# Minibinder design against a streptococcal leucine rich protein

The target was the leucine rich protein of Streptococcus sp. DD13, possibly a single domain of it.

Target sequence: MESDLQAVFQEEQALLTSFQETSGTGQFVSYPNLLLWGVTNGASFPLIRRFLKTEILVNDEMSAIVETLWGNEGNMVKTAQDLYLHRNTLQYKLDKFYQRSGLNLKHLDDLALSYLLLLEK

Starting binder sequence: SSKLEELIKKVREKVEEYVKKGLPYEAIAAALNFHNDVNQEGYTPEEKEEARKAVFRMIEEVFEELKQ

The predicted pose of the binder on its target:
């Protein structure tokens, strides 16, 4: 348990170090942006990548939420309609996804990362 | 508005340039920075929505290039 968290922390530190070596040490980067950089640069972070993909692919509904929200350009009302959900139900599902993954799909950065990871199948 | 349309064109050209150079993250970052700038400016809600749509299309185009 504790060693798994340290391995994840080490992956995060390695990603940040690699980003800073490429982009300069004074650059601020959000966590979703750091991960986007990592995916697009072929960086190695297998524990984080597998964890996030597991959460996105946990069931067909979660995958459909990510795809539909992307296709609706982040529009929650339209996404809820397309998925035959009430707006509050969609919000609840996004909150649960945030609790499990750390990704807030109402933020464009987090949604873009999630969609990219979904496309990696 | 024609001012926003010109900005969208300039950002799209920058995104395309980065993709051609093999710099996909820089292309994504350019689109995300443009999105943030529009949200902080005094654009109308309709203009912000137009820019938002353009940003999604730009990032999607980058993702399609990454699949190849």
């Amino acid at each position: 348990m504790e060693s798994d968290l340290q391995a994840v922390f080490q992956e995060e530190q390695a990603l940040l170090t690699s980003f800073q070596e490429t982009s300069g040490t004074g650059q601020f980067v959000s966590y979703p942006n750091l991960l986007l950089w990592g995916v697009t640069n072929g960086a190695s972070f297998p524990l984080i990548r597998r964890f996030l993909k597991t959460e996105i692919l946990v069931n067909d509904e979660m995958s459909a939420i990510v795809e539909t929200l992307w296709g609706n350009e982040g529009n929650m009302v339209k996404t809820a309609q397309d998925l035959y959900l009430h707006r509050n139900t969609l919000q609840y599902k996004l909150d649960k996804f945030y609790q499990r993954s750390g990704l807030n799909l109402k933020h464009l950065d987090d949604l873009a990362l999630s969609y990219l990871l979904l496309l990696e199948k | 508005s024609s001012k926003l349309e010109e900005l969208i064109k300039k950002v799209r050209e920058k995104v395309e340039e980065y993709v051609k150079k093999g710099l996909p993250y820089e292309a994504i970052a350019a689109a995300l920075n443009f999105h943030n700038d529009v949200n902080q400016e005094g654009y109308t809600p309709e203009e912000k929505e137009e820019a938002r749509k353009a940003v999604f299309r730009m990032i999607e185009e980058v993702f399609e290039e990454l699949k190849q």

All structures and binding outcomes described here were computed, and none was measured.

## Design 1: Tyr25 to Phe, Leu32 to Asn

With Tyr25 to Phe and Leu32 to Asn, both in binder helix 2, predicted affinity decreased sharply, and the starting sequence remained the working design. Phe25 kept the tyrosine's contacts with target Asn33, Leu36 and Trp37. Asn32 still met target Leu108 and now hydrogen-bonded to Asp109. Losing the hydroxyl or replacing a hydrophobic side chain with an amide could each have been costly.

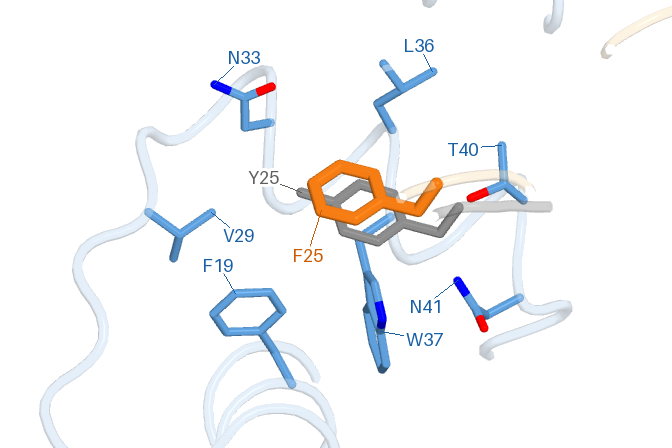
Tyr25 to Phe near target Asn33, Leu36 and Trp37, with the old side chain gray, the new one orange and target residues blue. The close-ups each come from a single predicted structure, whose polar contacts are dashed; the discussion ignores those that don't recur across predictions.

## Design 2: Ile28 to Gly, Glu49 to Lys

Ile28 to Gly in helix 2 and Glu49 to Lys in helix 3 were strongly disfavored by the calculation. The binder could not be placed reliably. Lysine should have relieved the like-charge pairing of Glu49 with target Glu73. Ile28 had only grazed target Leu36 and Thr40, but glycine may have weakened its helix.

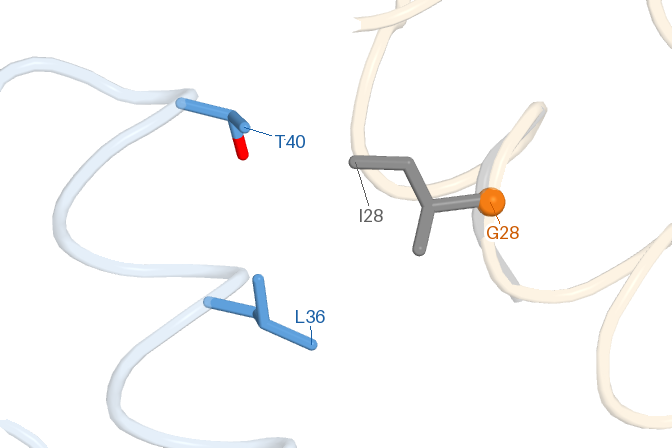
Ile28 to Gly, overlaid on the working design's pose, beside target Leu36 and Thr40.

## Design 3: Leu32 to Ala, Leu66 to Arg

After Leu32 to Ala and, in helix 3, Leu66 to Arg, computed binding went down steeply. Alanine hardly reached target Leu108 and Asp109, where leucine had rested. Arg66 stayed against target Thr40 and hydrogen-bonded to the Val39 backbone, while binder Phe63 lost target Leu119. The new bond apparently did not make up for the thinner hydrophobic contact.

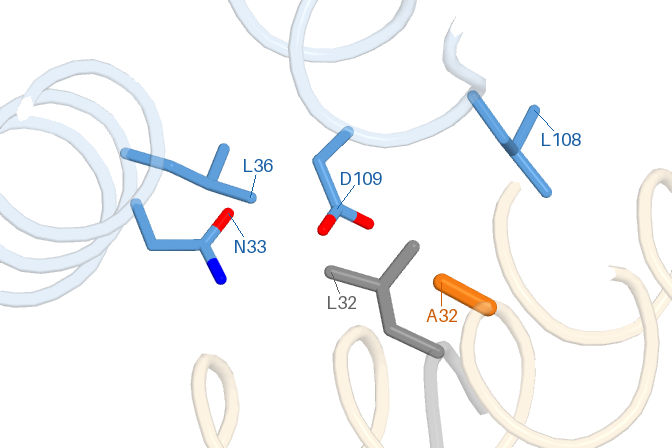
Leu32 to Ala near target Leu108 and Asp109.

## Design 4: Ile28 to Leu, His35 to Val

Ile28 to Leu and His35 to Val, both in helix 2, left predicted binding essentially unchanged and were not kept. Leu28 brushed target Leu36 and Thr40 as isoleucine had, and Val35 took over the contact with target Leu108. Hydrogen bonds appeared from binder Asn36 to target Asp109 and from binder Glu60 to target Trp70, without evident net benefit.

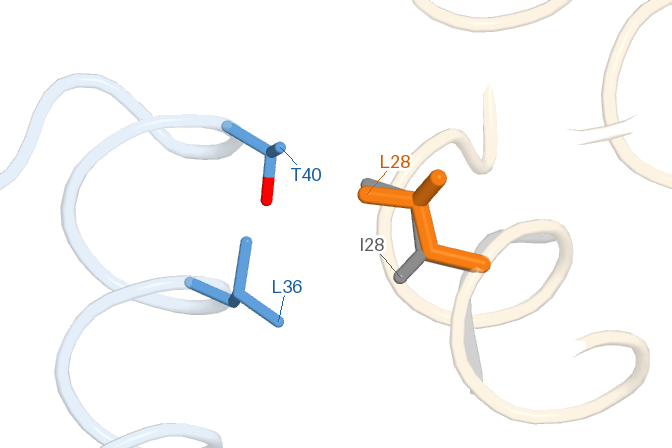
Ile28 to Leu beside target Leu36 and Thr40.

## Design 5: Arg52 to Tyr, Phe56 to Ile

The design with Arg52 to Tyr and Phe56 to Ile, both in helix 3, was predicted to bind far worse. The binder shifted on the target. Tyr52 lay against target Glu73 and Leu108 but lacked the arginine's hydrogen bond to the Glu73 backbone. Phe56 had spanned target Trp70, Glu73, Leu108 and Leu111; isoleucine missed Leu111, suggesting that it filled this site less well.

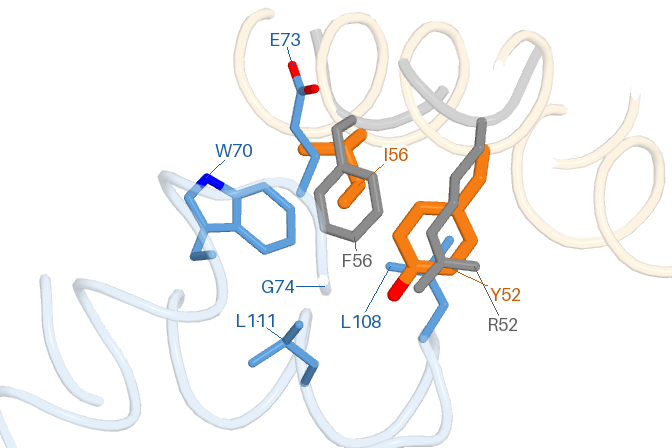
Phe56 to Ile and Arg52 to Tyr near target Trp70, Glu73, Leu108 and Leu111.

## Design 6: Phe56 to Leu, Phe63 to Leu

Changing Phe56 to Leu and Phe63 to Leu in helix 3 greatly reduced predicted binding. No dependable binding mode emerged. Phe56 had occupied the site between target Trp70 and Leu111, and Phe63 had covered target Trp70, Ala112, Tyr115, Leu116 and Leu119. Leucine is also hydrophobic, so the loss of ring size and shape at one or both positions was the likelier cause.

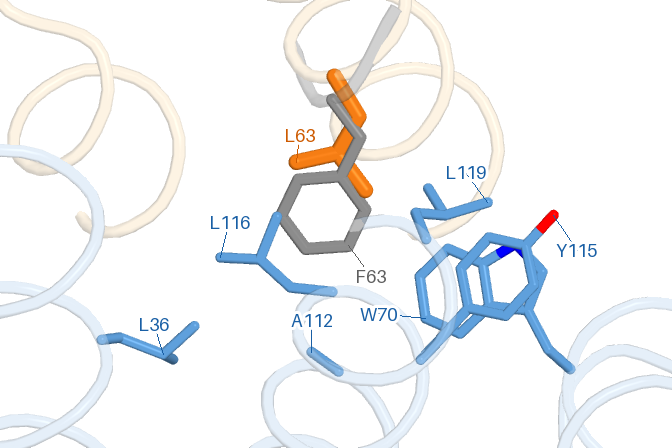
Phe63 to Leu, overlaid on the working design's pose, near target Trp70, Tyr115, Leu116 and Leu119.

## Design 7: Ser2 to Thr, Lys67 to Leu

With Ser2 to Thr in helix 1 and Lys67 to Leu at the end of helix 3, predicted affinity increased, and this became the working design. Lysine had only skimmed target Leu119, whereas leucine settled against Leu116 and Leu119, although binder Phe63 lost target Trp70. Position 2 made no lasting target contact with either residue, so the leucine-to-leucine fit was the probable source of the gain.

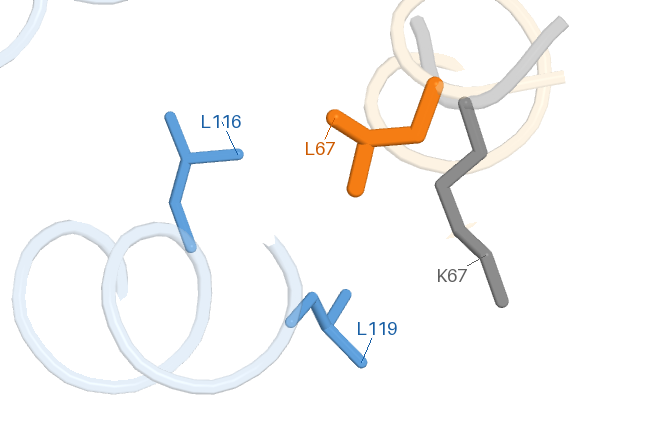
Lys67 to Leu beside target Leu116 and Leu119.

## Design 8: Glu60 to Met, Leu66 to Pro

Glu60 to Met and Leu66 to Pro, both in helix 3, sent computed binding far down. The arrangement of the complex became uncertain. Glu60 had been marginally in touch with target Trp70 and Tyr115, and Leu66 had rested on target Thr40. Proline cannot donate a backbone hydrogen bond and may have distorted the helix just before Leu67.

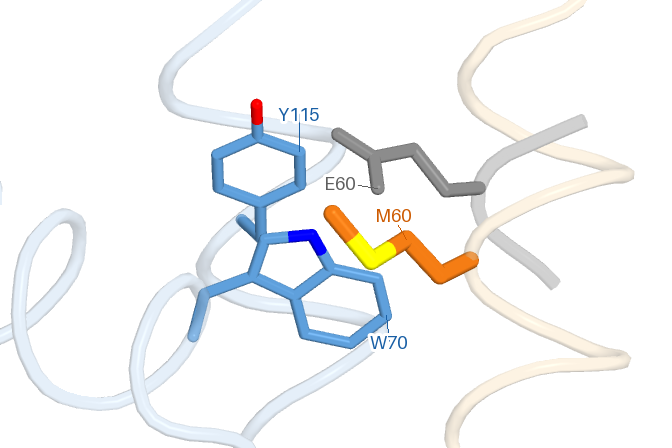
Glu60 to Met near target Trp70 and Tyr115.

## Design 9: Leu32 to Val, Leu67 to Asp

The calculation strongly disfavored Leu32 to Val with Leu67 to Asp. Valine kept target Asp109 but lost Leu108, and aspartate, short and charged, left target Leu116 and Leu119 altogether. Binder Tyr25, Lys53 and Phe63 also lost target Asn33, Glu73 and Leu119, respectively. A new hydrogen bond from binder Glu60 to target Trp70 was evidently too little compensation.

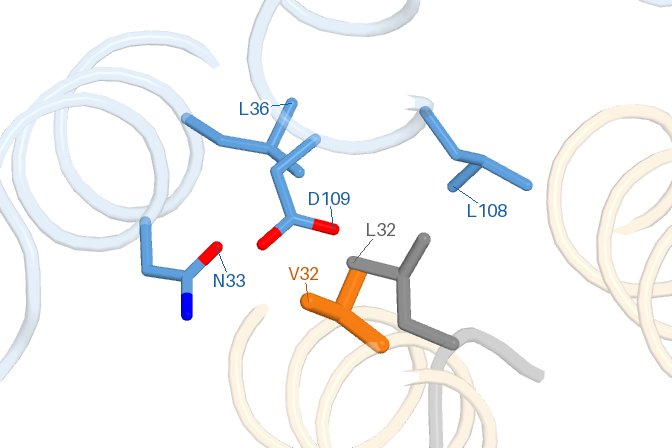
Leu32 to Val near target Leu108 and Asp109.

## Design 10: Leu32 to Ser, Ile59 to Ala

Leu32 to Ser, together with Ile59 to Ala in helix 3, reduced predicted binding. Ser32 kept target Leu108 and hydrogen-bonded to Asp109, but Ala59 scarcely reached target Trp70, which isoleucine had leaned on. Nearby contacts were reshuffled, with binder Val55 gaining target Leu108 and binder His35 losing it. The smaller side chains probably left the interface less well filled.

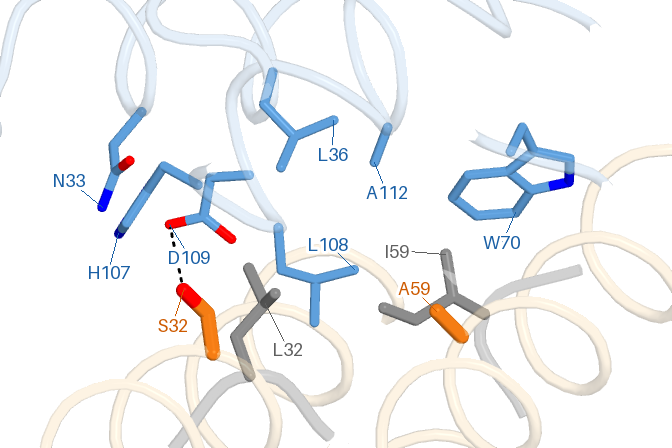
Leu32 to Ser and Ile59 to Ala near target Trp70, Leu108 and Asp109.

## Design 11: Phe56 to Lys, Glu60 to Val

For Phe56 to Lys with Glu60 to Val, predicted affinity decreased greatly. Lys56 stayed against target Trp70 and formed a salt bridge with Glu73, but gave up Leu108 and Leu111. Val60 made firmer contact with target Trp70 than glutamate had. Charge pairing seemed a poor substitute for a ring that reached the target's leucines.

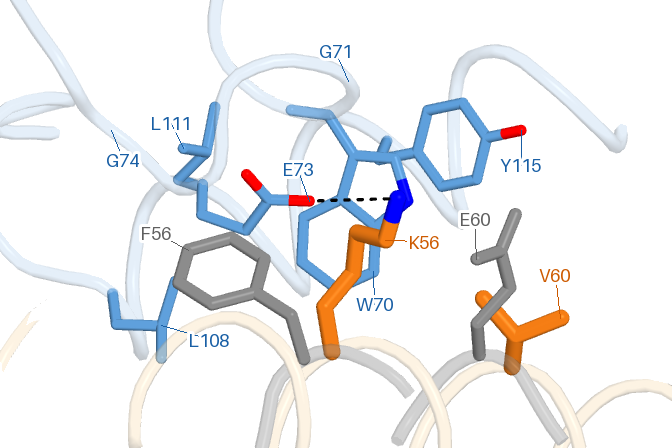
Phe56 to Lys and Glu60 to Val near target Trp70, Glu73, Leu108 and Leu111.

## Design 12: Ile28 to Ala, Leu67 to Tyr

Carrying Ile28 to Ala and Leu67 to Tyr, the binder was predicted to bind much worse. Ala28 retained only a faint touch on target Leu36. Tyr67 kept target Leu116 and Leu119 and added Glu120, while binder Tyr25 and Phe63 gained target Phe19 and Leu36, respectively. These contacts did not explain the drop; Ile28 may have been supporting the binder's own fold.

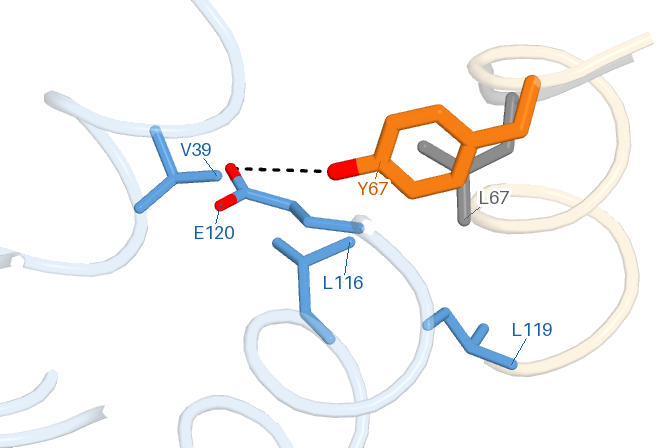
Leu67 to Tyr near target Leu116, Leu119 and Glu120.

## Design 13: Leu32 to Met, Phe63 to Ala

Predicted binding was about the same after Leu32 to Met and Phe63 to Ala, so the working design stayed. Methionine kept target Leu108 and Asp109 and extended to Leu36. Ala63 lost target Ala112 and merely skirted Tyr115, Leu116 and Leu119. Binder Tyr25 gained a hydrogen bond to target Asn33, and binder Glu60 moved against target Tyr115. These gains may have offset the missing ring, which was dispensable in this combination.

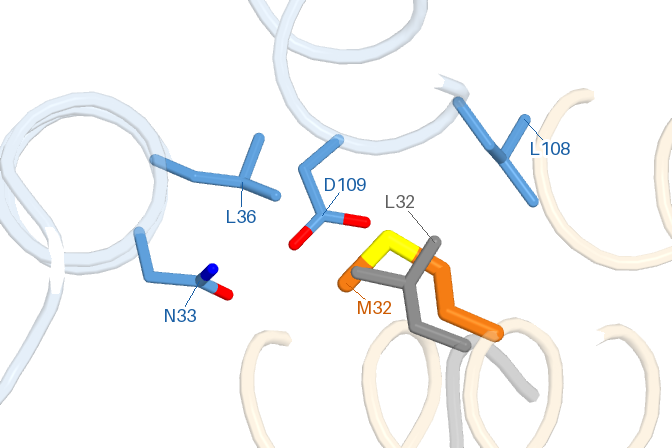
Leu32 to Met near target Leu36, Leu108 and Asp109.

## Design 14: Pro24 to Asp, Phe63 to His

With Pro24 to Asp in helix 2 and Phe63 to His, computed binding went down drastically. The model found no convincing placement. Pro24 had sat against target Thr40, and Phe63 against the largely hydrophobic patch of target Ala112, Tyr115, Leu116 and Leu119. Both mutations put polar groups into nonpolar contacts, and either may have been responsible.

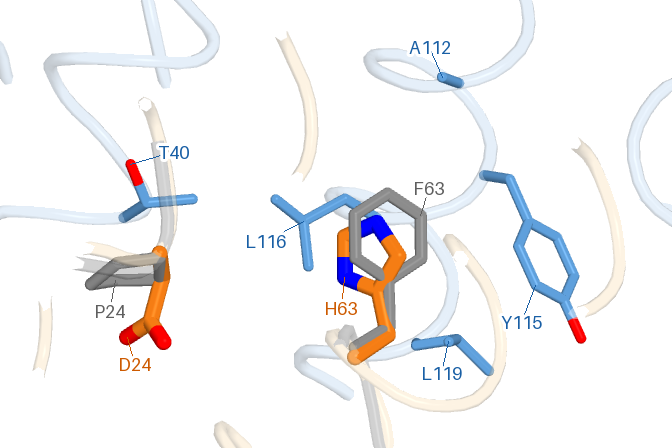
Phe63 to His and Pro24 to Asp, overlaid on the working design's pose, near target Thr40, Tyr115 and Leu116.

## Design 15: Phe56 to Leu, Phe63 to Thr

Phe56 to Leu and Phe63 to Thr were heavily disfavored by the calculation. As in design 6, replacing both rings left the binding mode unresolved. Since design 13 had tolerated alanine at 63, suspicion fell on the ring lost between target Trp70 and Leu111, though threonine's polarity and weak helix preference may have contributed.

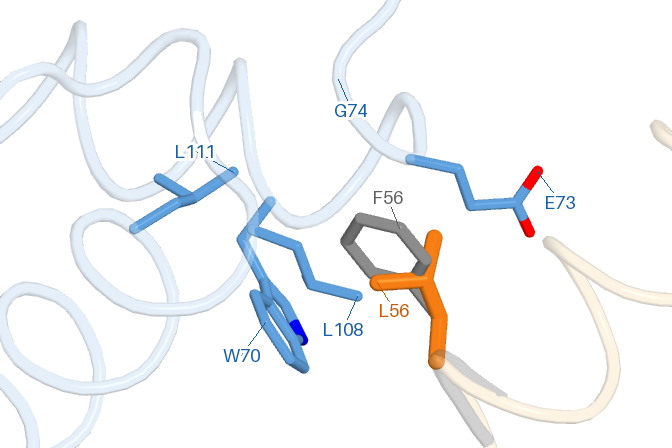
Phe56 to Leu, overlaid on the working design's pose, near target Trp70, Glu73, Leu108 and Leu111.

## Design 16: Glu6 to Arg, Phe56 to Tyr

Glu6 to Arg in helix 1 and Phe56 to Tyr improved predicted binding, and both were carried into the working design. Tyr56 preserved the ring's contacts with target Trp70, Glu73, Leu108 and Leu111 and added a hydrogen bond to the backbone of Gly74, in a target loop. Binder Ile59 also gained target Leu108, and binder Leu66 gained target Leu116. Arg6 had no steady contact with the target, making tyrosine the likelier contributor: it added a bond without sacrificing hydrophobic fit.

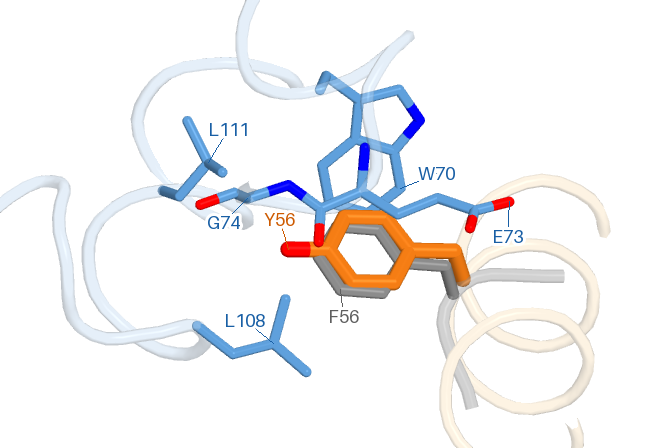
Phe56 to Tyr among target Trp70, Glu73, Gly74, Leu108 and Leu111.

## Design 17: Tyr25 to Phe, Ile59 to Phe

Predicted affinity decreased steeply with Tyr25 to Phe and Ile59 to Phe. Phe25 again kept target Asn33, Leu36 and Trp37. Phe59 added target Ala112 to Trp70 and Leu108, while binder Arg52 lost target Glu73. The contacts gave no clear cause. The larger residue may have crowded the interface, but a similar drop in design 1 also pointed to the Tyr25 hydroxyl.

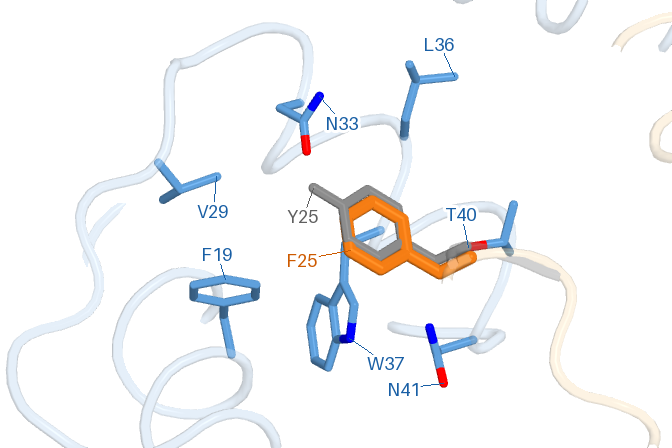
Tyr25 to Phe near target Asn33, Leu36 and Trp37.

## Design 18: Ile28 to Lys, Phe63 to Thr

The combination of Ile28 to Lys and Phe63 to Thr was predicted to bind far worse. No trustworthy complex was obtained. Lysine brought a charge to a hydrophobic position near target Leu36, and threonine replaced the ring that had covered target Tyr115 and Leu116. Either change may have been poorly accommodated.

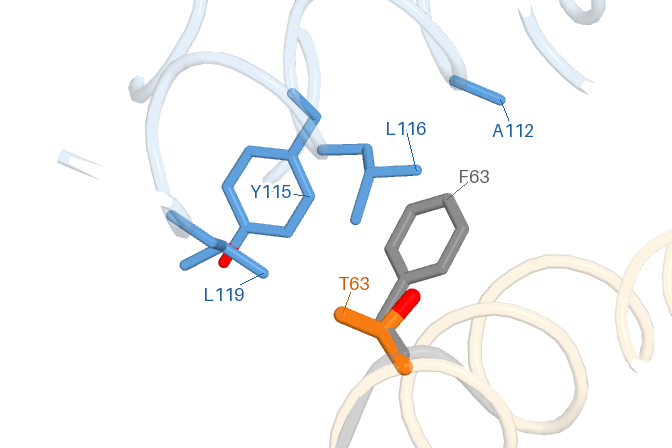
Phe63 to Thr, overlaid on the working design's pose, near target Ala112, Tyr115, Leu116 and Leu119.

## Design 19: Arg52 to Lys, Tyr56 to Glu

Following Arg52 to Lys and Tyr56 to Glu, computed binding went down sharply. The binder's position was again uncertain. Lysine conserved the charge of Arg52, which had lain against target Glu73. Glutamate was probably the more damaging mutation, removing the ring and its hydroxyl and bringing a negative charge near target Glu73.

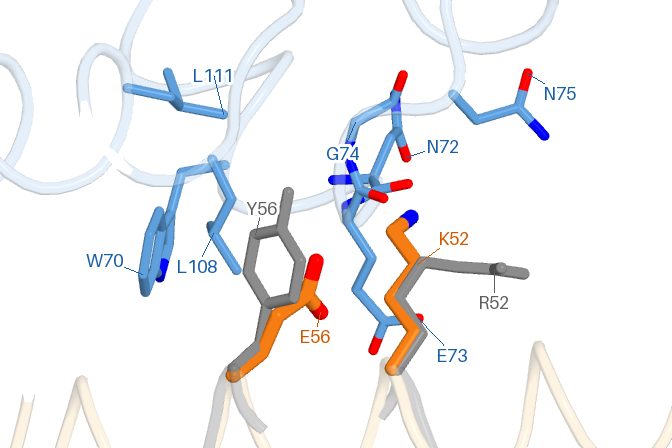
Tyr56 to Glu and Arg52 to Lys, overlaid on the working design's pose, near target Trp70, Glu73 and Gly74.

## What the predictions favored

Design 16 was the best overall. It carried Ser2 to Thr, Glu6 to Arg, Phe56 to Tyr and Lys67 to Leu, had a confidently modelled interface, and was predicted to bind better than the start.

Final binder sequence: STKLERLIKKVREKVEEYVKKGLPYEAIAAALNFHNDVNQEGYTPEEKEEARKAVYRMIEEVFEELLQ

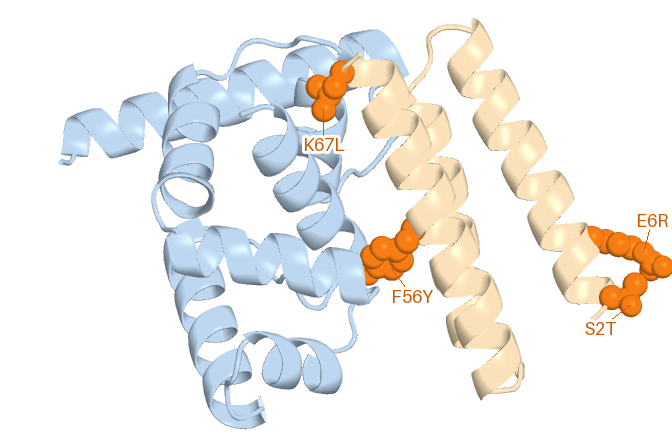
The final complex, with the target pale blue, the binder pale orange and the side chains that differ from the start as orange spheres.

Mutations always came in pairs, so preferences at single positions remain inferences. The predictions most clearly favored an aromatic ring at binder position 56, among target Trp70, Leu108 and Leu111, preferably tyrosine for its bond to the Gly74 backbone. Beside it, binder Arg52 and Lys53 met target Glu73, Lys53 through a salt bridge. Further along helix 3, the calculation favored isoleucine at 59 against target Trp70 and Leu108, and leucines at 66 and 67 against target Thr40, Leu116 and Leu119. Phe63 covered the patch around target Tyr115, although alanine was tolerated there alongside Met32.

On helix 2, the favored designs kept Pro24 against target Thr40 and Tyr25, with its hydroxyl, against target Asn33, Leu36 and Trp37. Position 28 suited isoleucine or leucine despite its light target contact. Position 32 suited a long hydrophobic side chain, leucine or methionine, against target Leu108 and Asp109.

The predictions argued against non-aromatic residues at 56, small or polar ones at 28 and 32, polar ones at 63, charge at 67 and proline late in helix 3. They also disfavored gaining a hydrogen bond or salt bridge at the expense of hydrophobic fit.